# Redesigning a minibinder for a Phyllobacterium thioesterase

The target is a thioesterase from Phyllobacterium, possibly a single domain of the protein: MPEGELYRSAPIAMEKEWIDYNGHLNMAYYNVVFDRGGDEFLAELGFGPTYAAQRRLTIYTAEVHICYVQEIHLDHLVTVTSQLIDFDGKRLHTYNEIIHVDGWVAATSEVLSLHVDMNGPKVVPFPEDVLPKLAFYRDAHAKLGIPARVGKSIGIRRK

The starting design is a 63-residue minibinder: MTTAKFYEEDGFNFARLVLRKELNEEKGYYREIVIEVRTKVSEEKLKEVAKQLIKQYKEKYLN

Computed backbone of the complex, before any changes:
């Protein structure tokens, strides 16, 4: 039944240190909000500090495309949704949105990530035991379709 | 090494930030992060945001 549901972070309140003198979330701190929510999804996928400590393997950001859509104010409460768009043997393609609790999108972040052996460092394949969960989330999230903003910043336009 | 390019297209302001860190100077190994931003806000504000994004990503991924 809930197979088409995106991962959604716990609610994130704005901190006053992130707010500029105009009462708006400083646009650079949108990335802090993305990190808090996106790190939850990476942890759900099995990555993060424990994975790094135990296996010496980690996820490195290679490319990020950020769209700023609407201002966030100190009294706003948001969540971050995360969608696993695709993966292959060594890369993740994710799409994240900061969504105000009233339902509007404040910003989007499309990320290409690499699986890295910290001892090299070098890009290496995912261990086989990780792949089933990646496939599960990729397939579950695919039922929601590809967000319109995905892929707009990367690619070759042809007529 | 860090580069930043700014441009306007189709009514949006864009930034392309390339952050590079050498991992082994003798062998020339490096890590590179590309950040692209698309926004309706002014180019001046986008330049301020870009400086902070560079700082944040260097601290998180390249320190």
């Amino acid at each position: 039944m809930p197979e088409g549901e995106l991962y959604r972070s716990a609610p994130i309140a704005m901190e006053k240190e992130w707010i500029d003198y105009n009462g708006h979330l400083n646009m650079a701190y949108y990335n802090v909000v993305f990190d808090r929510g996106g790190d939850e999804f990476l942890a759900e996928l099995g990555f993060g500090p424990t994975y790094a400590a135990q296996r010496r393997l980690t996820i490195y950001t290679a490319e990020v495309h950020i769209c700023y859509v609407q201002e966030i104010h100190l009294d706003h409460l948001v969540t971050v949704t995360s969608q696993l768009i695709d993966f292959d043997g060594k890369r993740l393609h994710t799409y994240n949105e900061i969504i105000h609790v009233d339902g509007w999108v404040a910003a989007t972040s499309e990320v290409l990530s690499l699986h890295v052996d910290m001892n090299g460092p070098k890009v290496v394949p995912f261990p086989e035991d990780v792949l089933p969960k990646l496939a599960f989330y990729r397939d579950a999230h695919a039922k929601l379709g590809i967000p319109a903003r995905v892929g707009k910043s990367i690619g070759i336009r042809r007529k | 090494m860090t580069t930043a390019k700014f441009y306007e297209e189709d009514g949006f302001n864009f930034a392309r930030l390339v952050l590079r860190k050498e991992l082994n100077e003798e062998k020339g190994y490096y890590r590179e992060i590309v950040i692209e931003v698309r926004t309706k806000v002014s180019e001046e504000k986008l330049k301020e945001v870009a400086k902070q994004l560079i700082k944040q990503y260097k601290e998180k991924y390249l320190n």

The site includes a stretch of the target's β-sheet, running from I59 to Y68, and helical residues M27, A28, N31 and D35. Around them lie V116 and the loop residues D20, N26 and P121. All structures and shifts in binding here come from computation, not experiment. Each design is built on the template, meaning the best design so far, and compared with it.

1. The first design makes two changes in the binder's helix, K45→Q and L53→E. The starting design has no reliable placement on the target, so neither old residue has known contacts. Predicted affinity decreases, and both changes are dropped. The variant cannot be placed reliably either, leaving no contacts to explain the result.

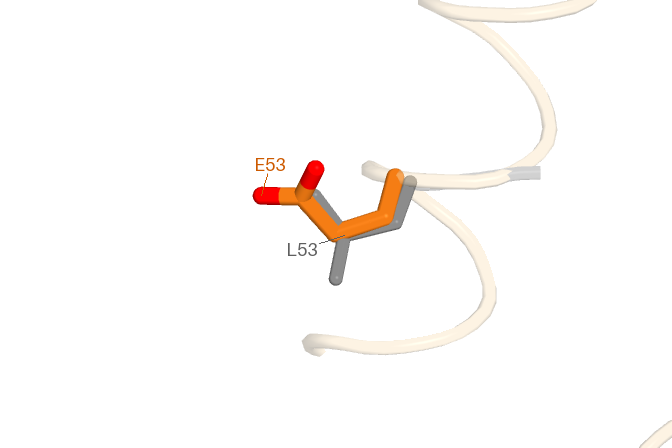
L53→E, with the old binder overlaid on the variant and the old side chain gray and the new one orange; target residues, blue in these close-ups, are too distant to appear. These views use one predicted model apiece and draw its polar contacts as dashes; the text counts only contacts that most of the models share.

2. Next comes L53→Y alone, an aromatic ring for a helix leucine whose partners are still unknown. Predicted affinity is about the same, so the template stays. How the binder sits on the target remains uncertain.

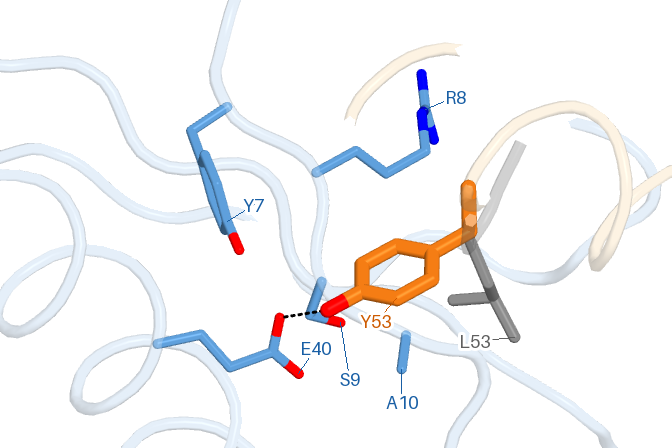
L53→Y, with the old binder overlaid on the variant, beside target residues Y7, R8, S9, A10 and E40.

3. This design combines V34→I, in the binder's third strand, with Q52→L in its helix, again without known contacts for the old residues. The pair is expected to enhance affinity and becomes the template. A well-defined complex now appears. I34 makes backbone hydrogen bonds with target A62 and V64 and rests against E63, extending the target's sheet, while L52 lies on target A28. Isoleucine suits a strand, and leucine offers a nonpolar partner for alanine's methyl group. Either or both could be responsible.

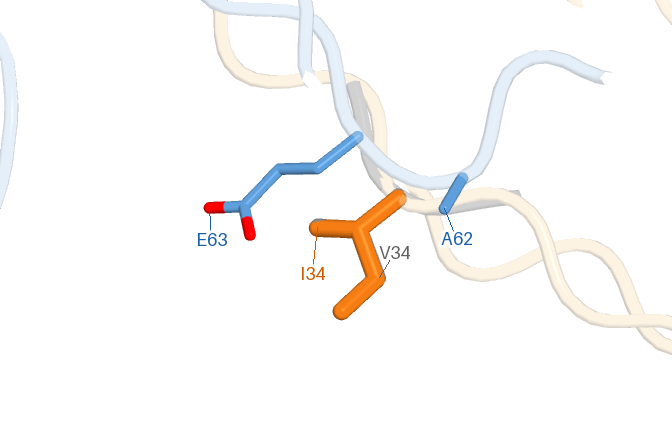
V34→I beside target residues A62 and E63.

4. Q56→E alters a helix residue that hydrogen-bonds to target N31 and the backbone of A28. This is predicted to weaken binding, and Q56 stays. The variant no longer settles into a dependable position. Glutamate has nearly the shape of glutamine but normally cannot donate a hydrogen bond, so the likely problem is a charge where the target needs an amide donor.

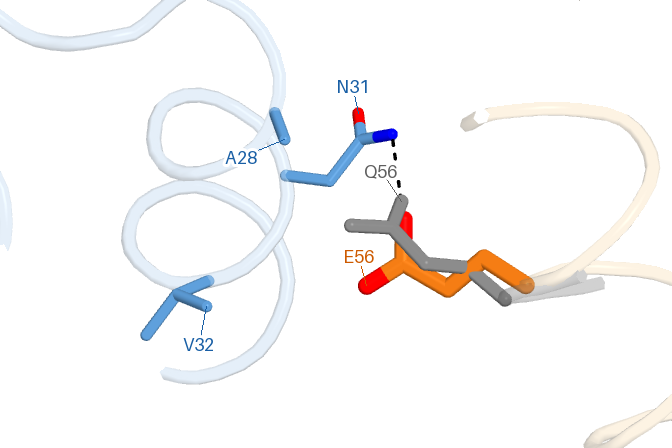
Q56→E with target residues A28, N31 and V32.

5. R38→F changes the third strand, where the arginine's backbone pairs with target I66 and Y68 and the residue lies against C67. The result is a poorer predicted binder and is set aside. Its placement is uncertain. Phenylalanine could make the same backbone bonds, so the rigid, nonpolar ring may be what fits badly.

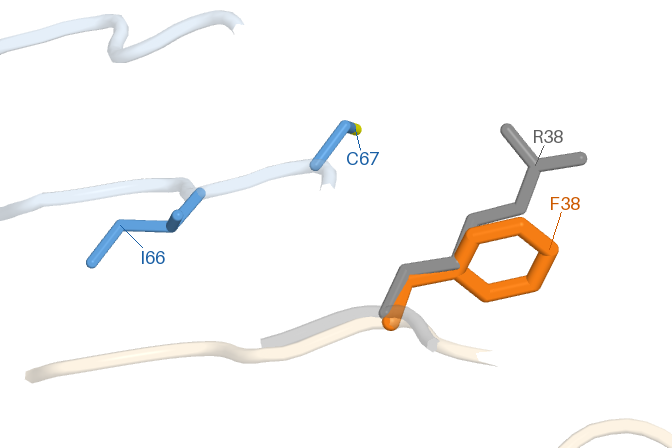
R38→F next to target residues I66 and C67.

6. R38→E reverses the charge at the same position, beside target I66, C67 and Y68. Predicted affinity increases, and E38 joins the template. It keeps the backbone pairing and the C67 contact, and adds a hydrogen bond to target H65. A carboxylate can accept a bond from histidine, which neither arginine nor phenylalanine does well, and that plausibly explains the gain.

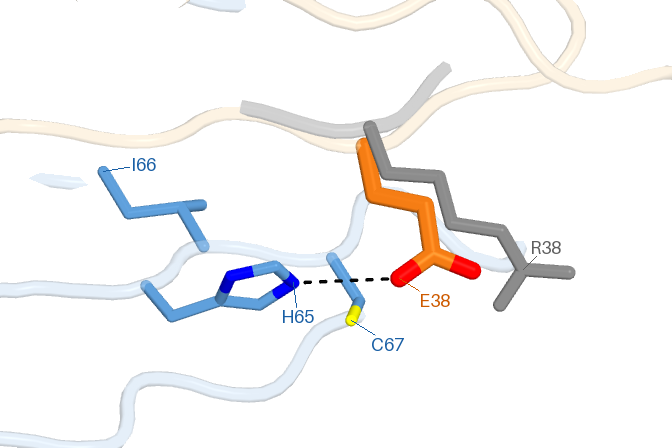
R38→E with target residues H65, I66 and C67.

7. I33→M in the third strand comes with K45→F in the helix. I33 only grazes target T61 and A62, and K45 just brushes D20 and M27. Predicted affinity decreases sharply, and neither change is kept. The complex loses its defined arrangement, which such light contacts hardly explain. Losing a strand-favoring isoleucine or a charged lysine might matter, but this design cannot separate the two.

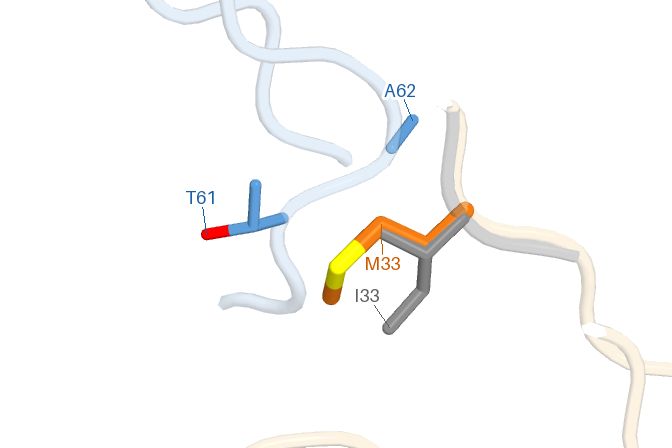
I33→M near target residues T61 and A62.

8. Two aromatic rings go in together, L23→F in the second strand and V37→Y in the third. L23 touches target P121, and V37 sits against target Y68. The design is a much poorer predicted binder, so the template is unchanged. No trustworthy placement emerges. One or both rings may be too bulky for spaces that aliphatic side chains filled.

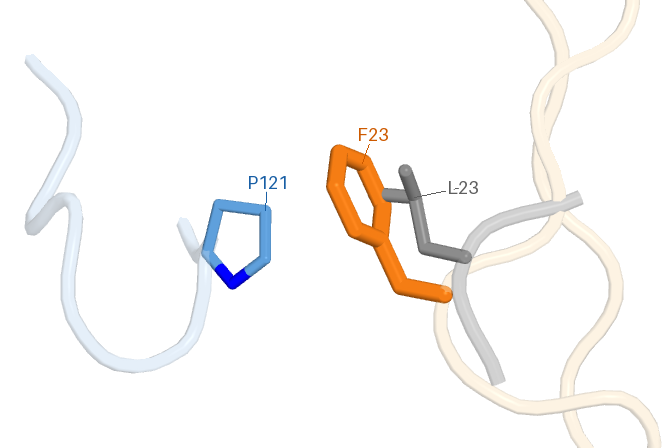
L23→F near target P121, with the variant overlaid on the earlier design's position.

9. E36→H falls in the middle of the paired strand. E36 makes backbone bonds with target V64 and I66, and both touches and hydrogen-bonds to H65. The change is predicted to strengthen binding and is carried forward. H36 preserves the pairing, lies against target E63, H65 and S153, and hydrogen-bonds to E63 instead of H65. Binder L53 also reaches target I66. Removing a negative charge near E63 probably helps, especially with binder E38 already bonding to H65.

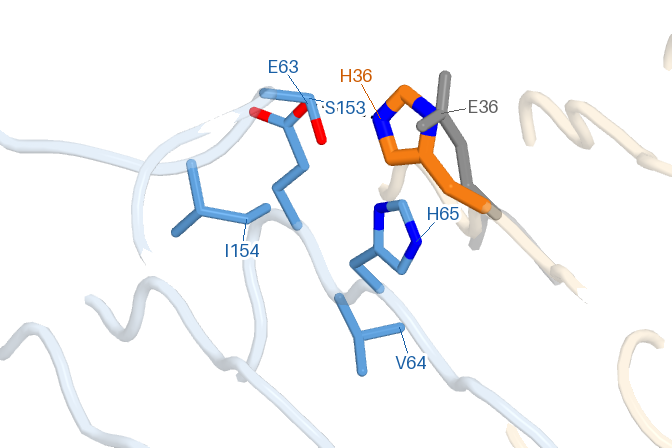
E36→H among target residues E63, V64, H65, S153 and I154.

10. N24→D adds a charge to the second strand, at a residue with no lasting contact with the target. Predicted affinity is essentially unchanged, and the template keeps N24. The aspartate finds no regular partner either, consistent with a position outside the interface.

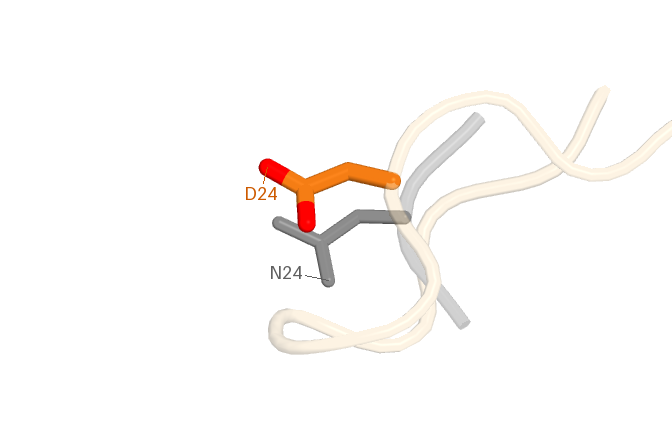
N24→D, with no target residue near enough to draw.

11. Two residues become alanine, through T39→A at the end of the third strand and K58→A in the helix. T39 touches target Y68, while K58 has no consistent target partner. This is a better predicted binder and the new template. A39 still meets Y68, binder V49 now reaches it too, and A58 stays clear of the target. A smaller residue at 39 may let the binder settle closer, or alanine at 58 may steady the helix.

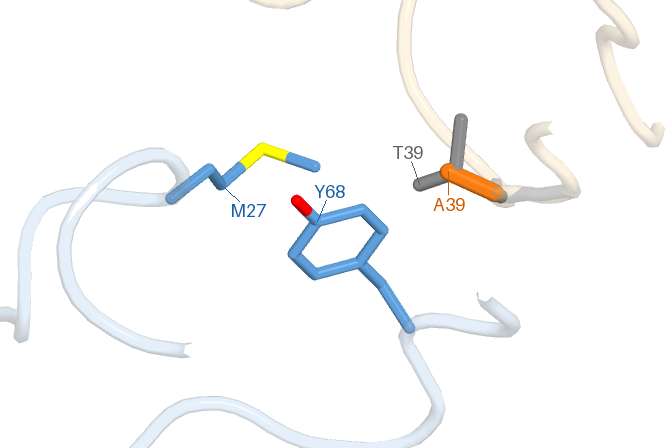
T39→A with target residues M27 and Y68.

12. I33→R puts a long, charged side chain where isoleucine skims target T61 and A62. It is expected to reduce affinity greatly and is discarded. R33 does hydrogen-bond to the backbone of T61 and lie on A62, but binder R31, H36 and V49 lose their contacts with target Y60, S153 and Y68, respectively. Both methionine and arginine lack isoleucine's β-branch, so I33 may matter mainly for holding the strand in shape.

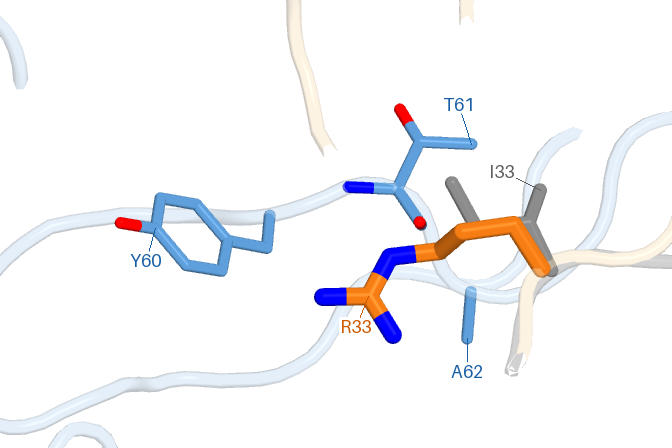
I33→R with target residues Y60, T61 and A62.

13. K45→Y replaces a helix lysine that now rests on target M27. Predicted affinity decreases, and K45 remains. The tyrosine keeps the M27 contact and hydrogen-bonds to target D20, yet binder H36 loses S153 and binder V49 loses Y68. Like glutamine and phenylalanine before it, tyrosine removes the positive charge, which may be useful near the acidic D20 even without a salt bridge.

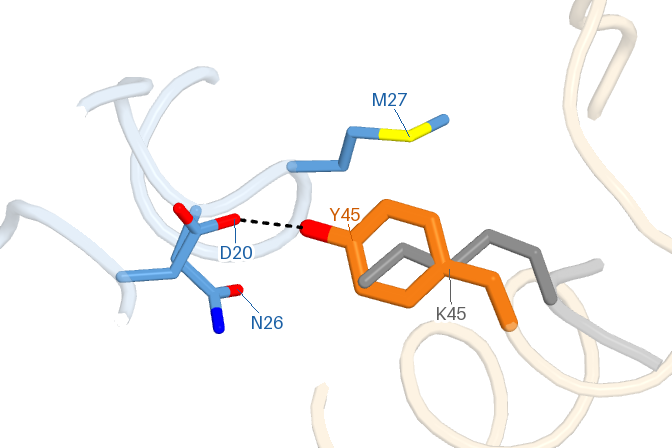
K45→Y beside target residues D20, N26 and M27.

14. L19→I is a conservative swap in the second strand, where leucine makes no sustained target contact. Predicted binding holds about level, so the change is not adopted. I19 also stays off the target. Binder V49 loses its contact with Y68, suggesting that this contact alone counts for little.

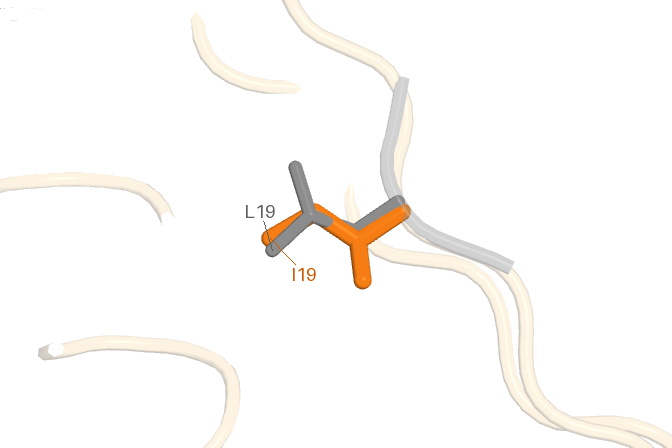
L19→I, with no target residue within drawing range.

15. This design brings together F14→N and N24→D in the second strand and Y29→K in the third. None of the old residues touches the target consistently. Predicted affinity increases, and all three enter the template. The new residues make no lasting contacts either, but binder F12 now meets target C67 and binder V37 meets I66. Meanwhile, H36 loses S153 and its hydrogen bond to E63, and V49 loses Y68. The effect seems indirect, and the contacts do not clearly explain it. N24→D made little difference alone on an earlier template, which hints at the other changes without proving their role.

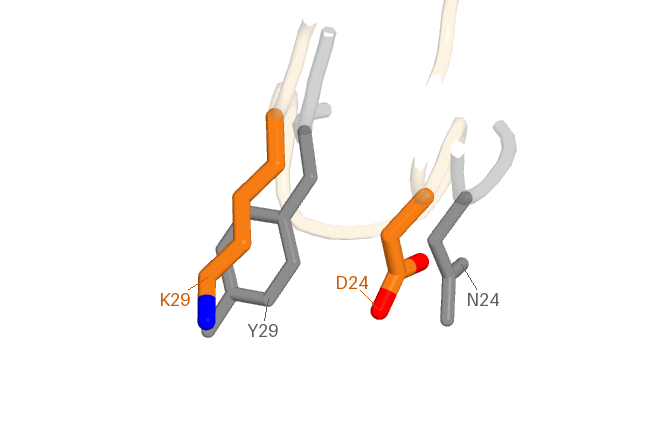
N24→D and Y29→K, with no target residue close enough to show.

16. A39→M and K45→L change residues that touch target Y68 and M27, respectively. Together they are predicted to weaken binding substantially, and both are rejected. M39 reaches M27 as well as Y68, and binder V49 regains Y68, but L45 makes no consistent contact. Binder V37 also loses I66, V41 loses M27, and Y57 loses its hydrogen bond to N31. Methionine may wedge the surfaces apart, the missing lysine may be costly, or both.

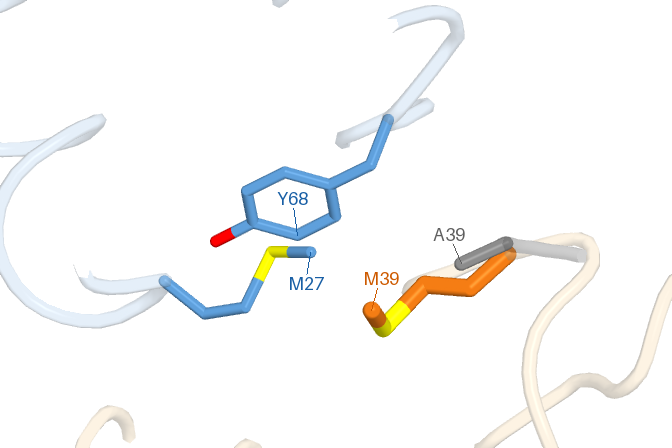
A39→M with target residues M27 and Y68.

The best design overall is design 15, a far better predicted binder than the start, with a confidently modelled interface. It carries F14→N, N24→D, Y29→K, V34→I, E36→H, R38→E, T39→A, Q52→L and K58→A.

Its sequence is: MTTAKFYEEDGFNNARLVLRKELDEEKGKYREIIIHVEAKVSEEKLKEVAKLLIKQYAEKYLN

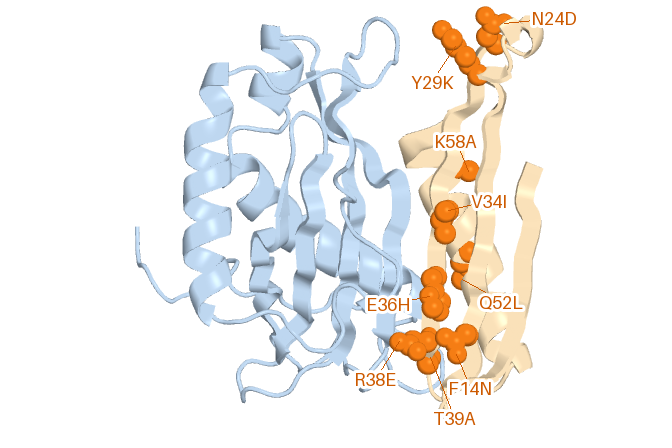
The final complex, with the target pale blue, the binder pale orange and side chains that differ from the start as orange spheres.

For this target, the predictions favor a binder that extends the β-sheet. Binder I34, H36 and E38 pair through their backbones with target A62, V64, I66 and Y68. Position 36 does better with histidine than with an acid near target E63, while 38 suits an acid that can bond to target H65. Aliphatic I35 and V37 cover target V64, I66 and Y68, a small A39 fits beside Y68, and binder F12 and R31 flank the strand at target C67 and Y60.

The other half of the modelled interface centers on the binder's helix. V41, just before it, joins K45 and V49 around target M27, and nonpolar L52 covers A28. Q56 supplies an amide for the A28 backbone and N31, Y57 also bonds to N31, K60 forms a salt bridge with target D35, and Y61 rests on target Y60 and T61.

The predictions argue against an acid at binder position 56, phenylalanine at 38, and replacing the β-branched I33 or the charged K45. Bulkier residues at 23, 37 and 39 are also suspect, although each was tried only alongside another change. An added hydrogen bond is not enough by itself, as R33 and Y45 show: the favored side chains fit their own spot while leaving the core of the interface in place.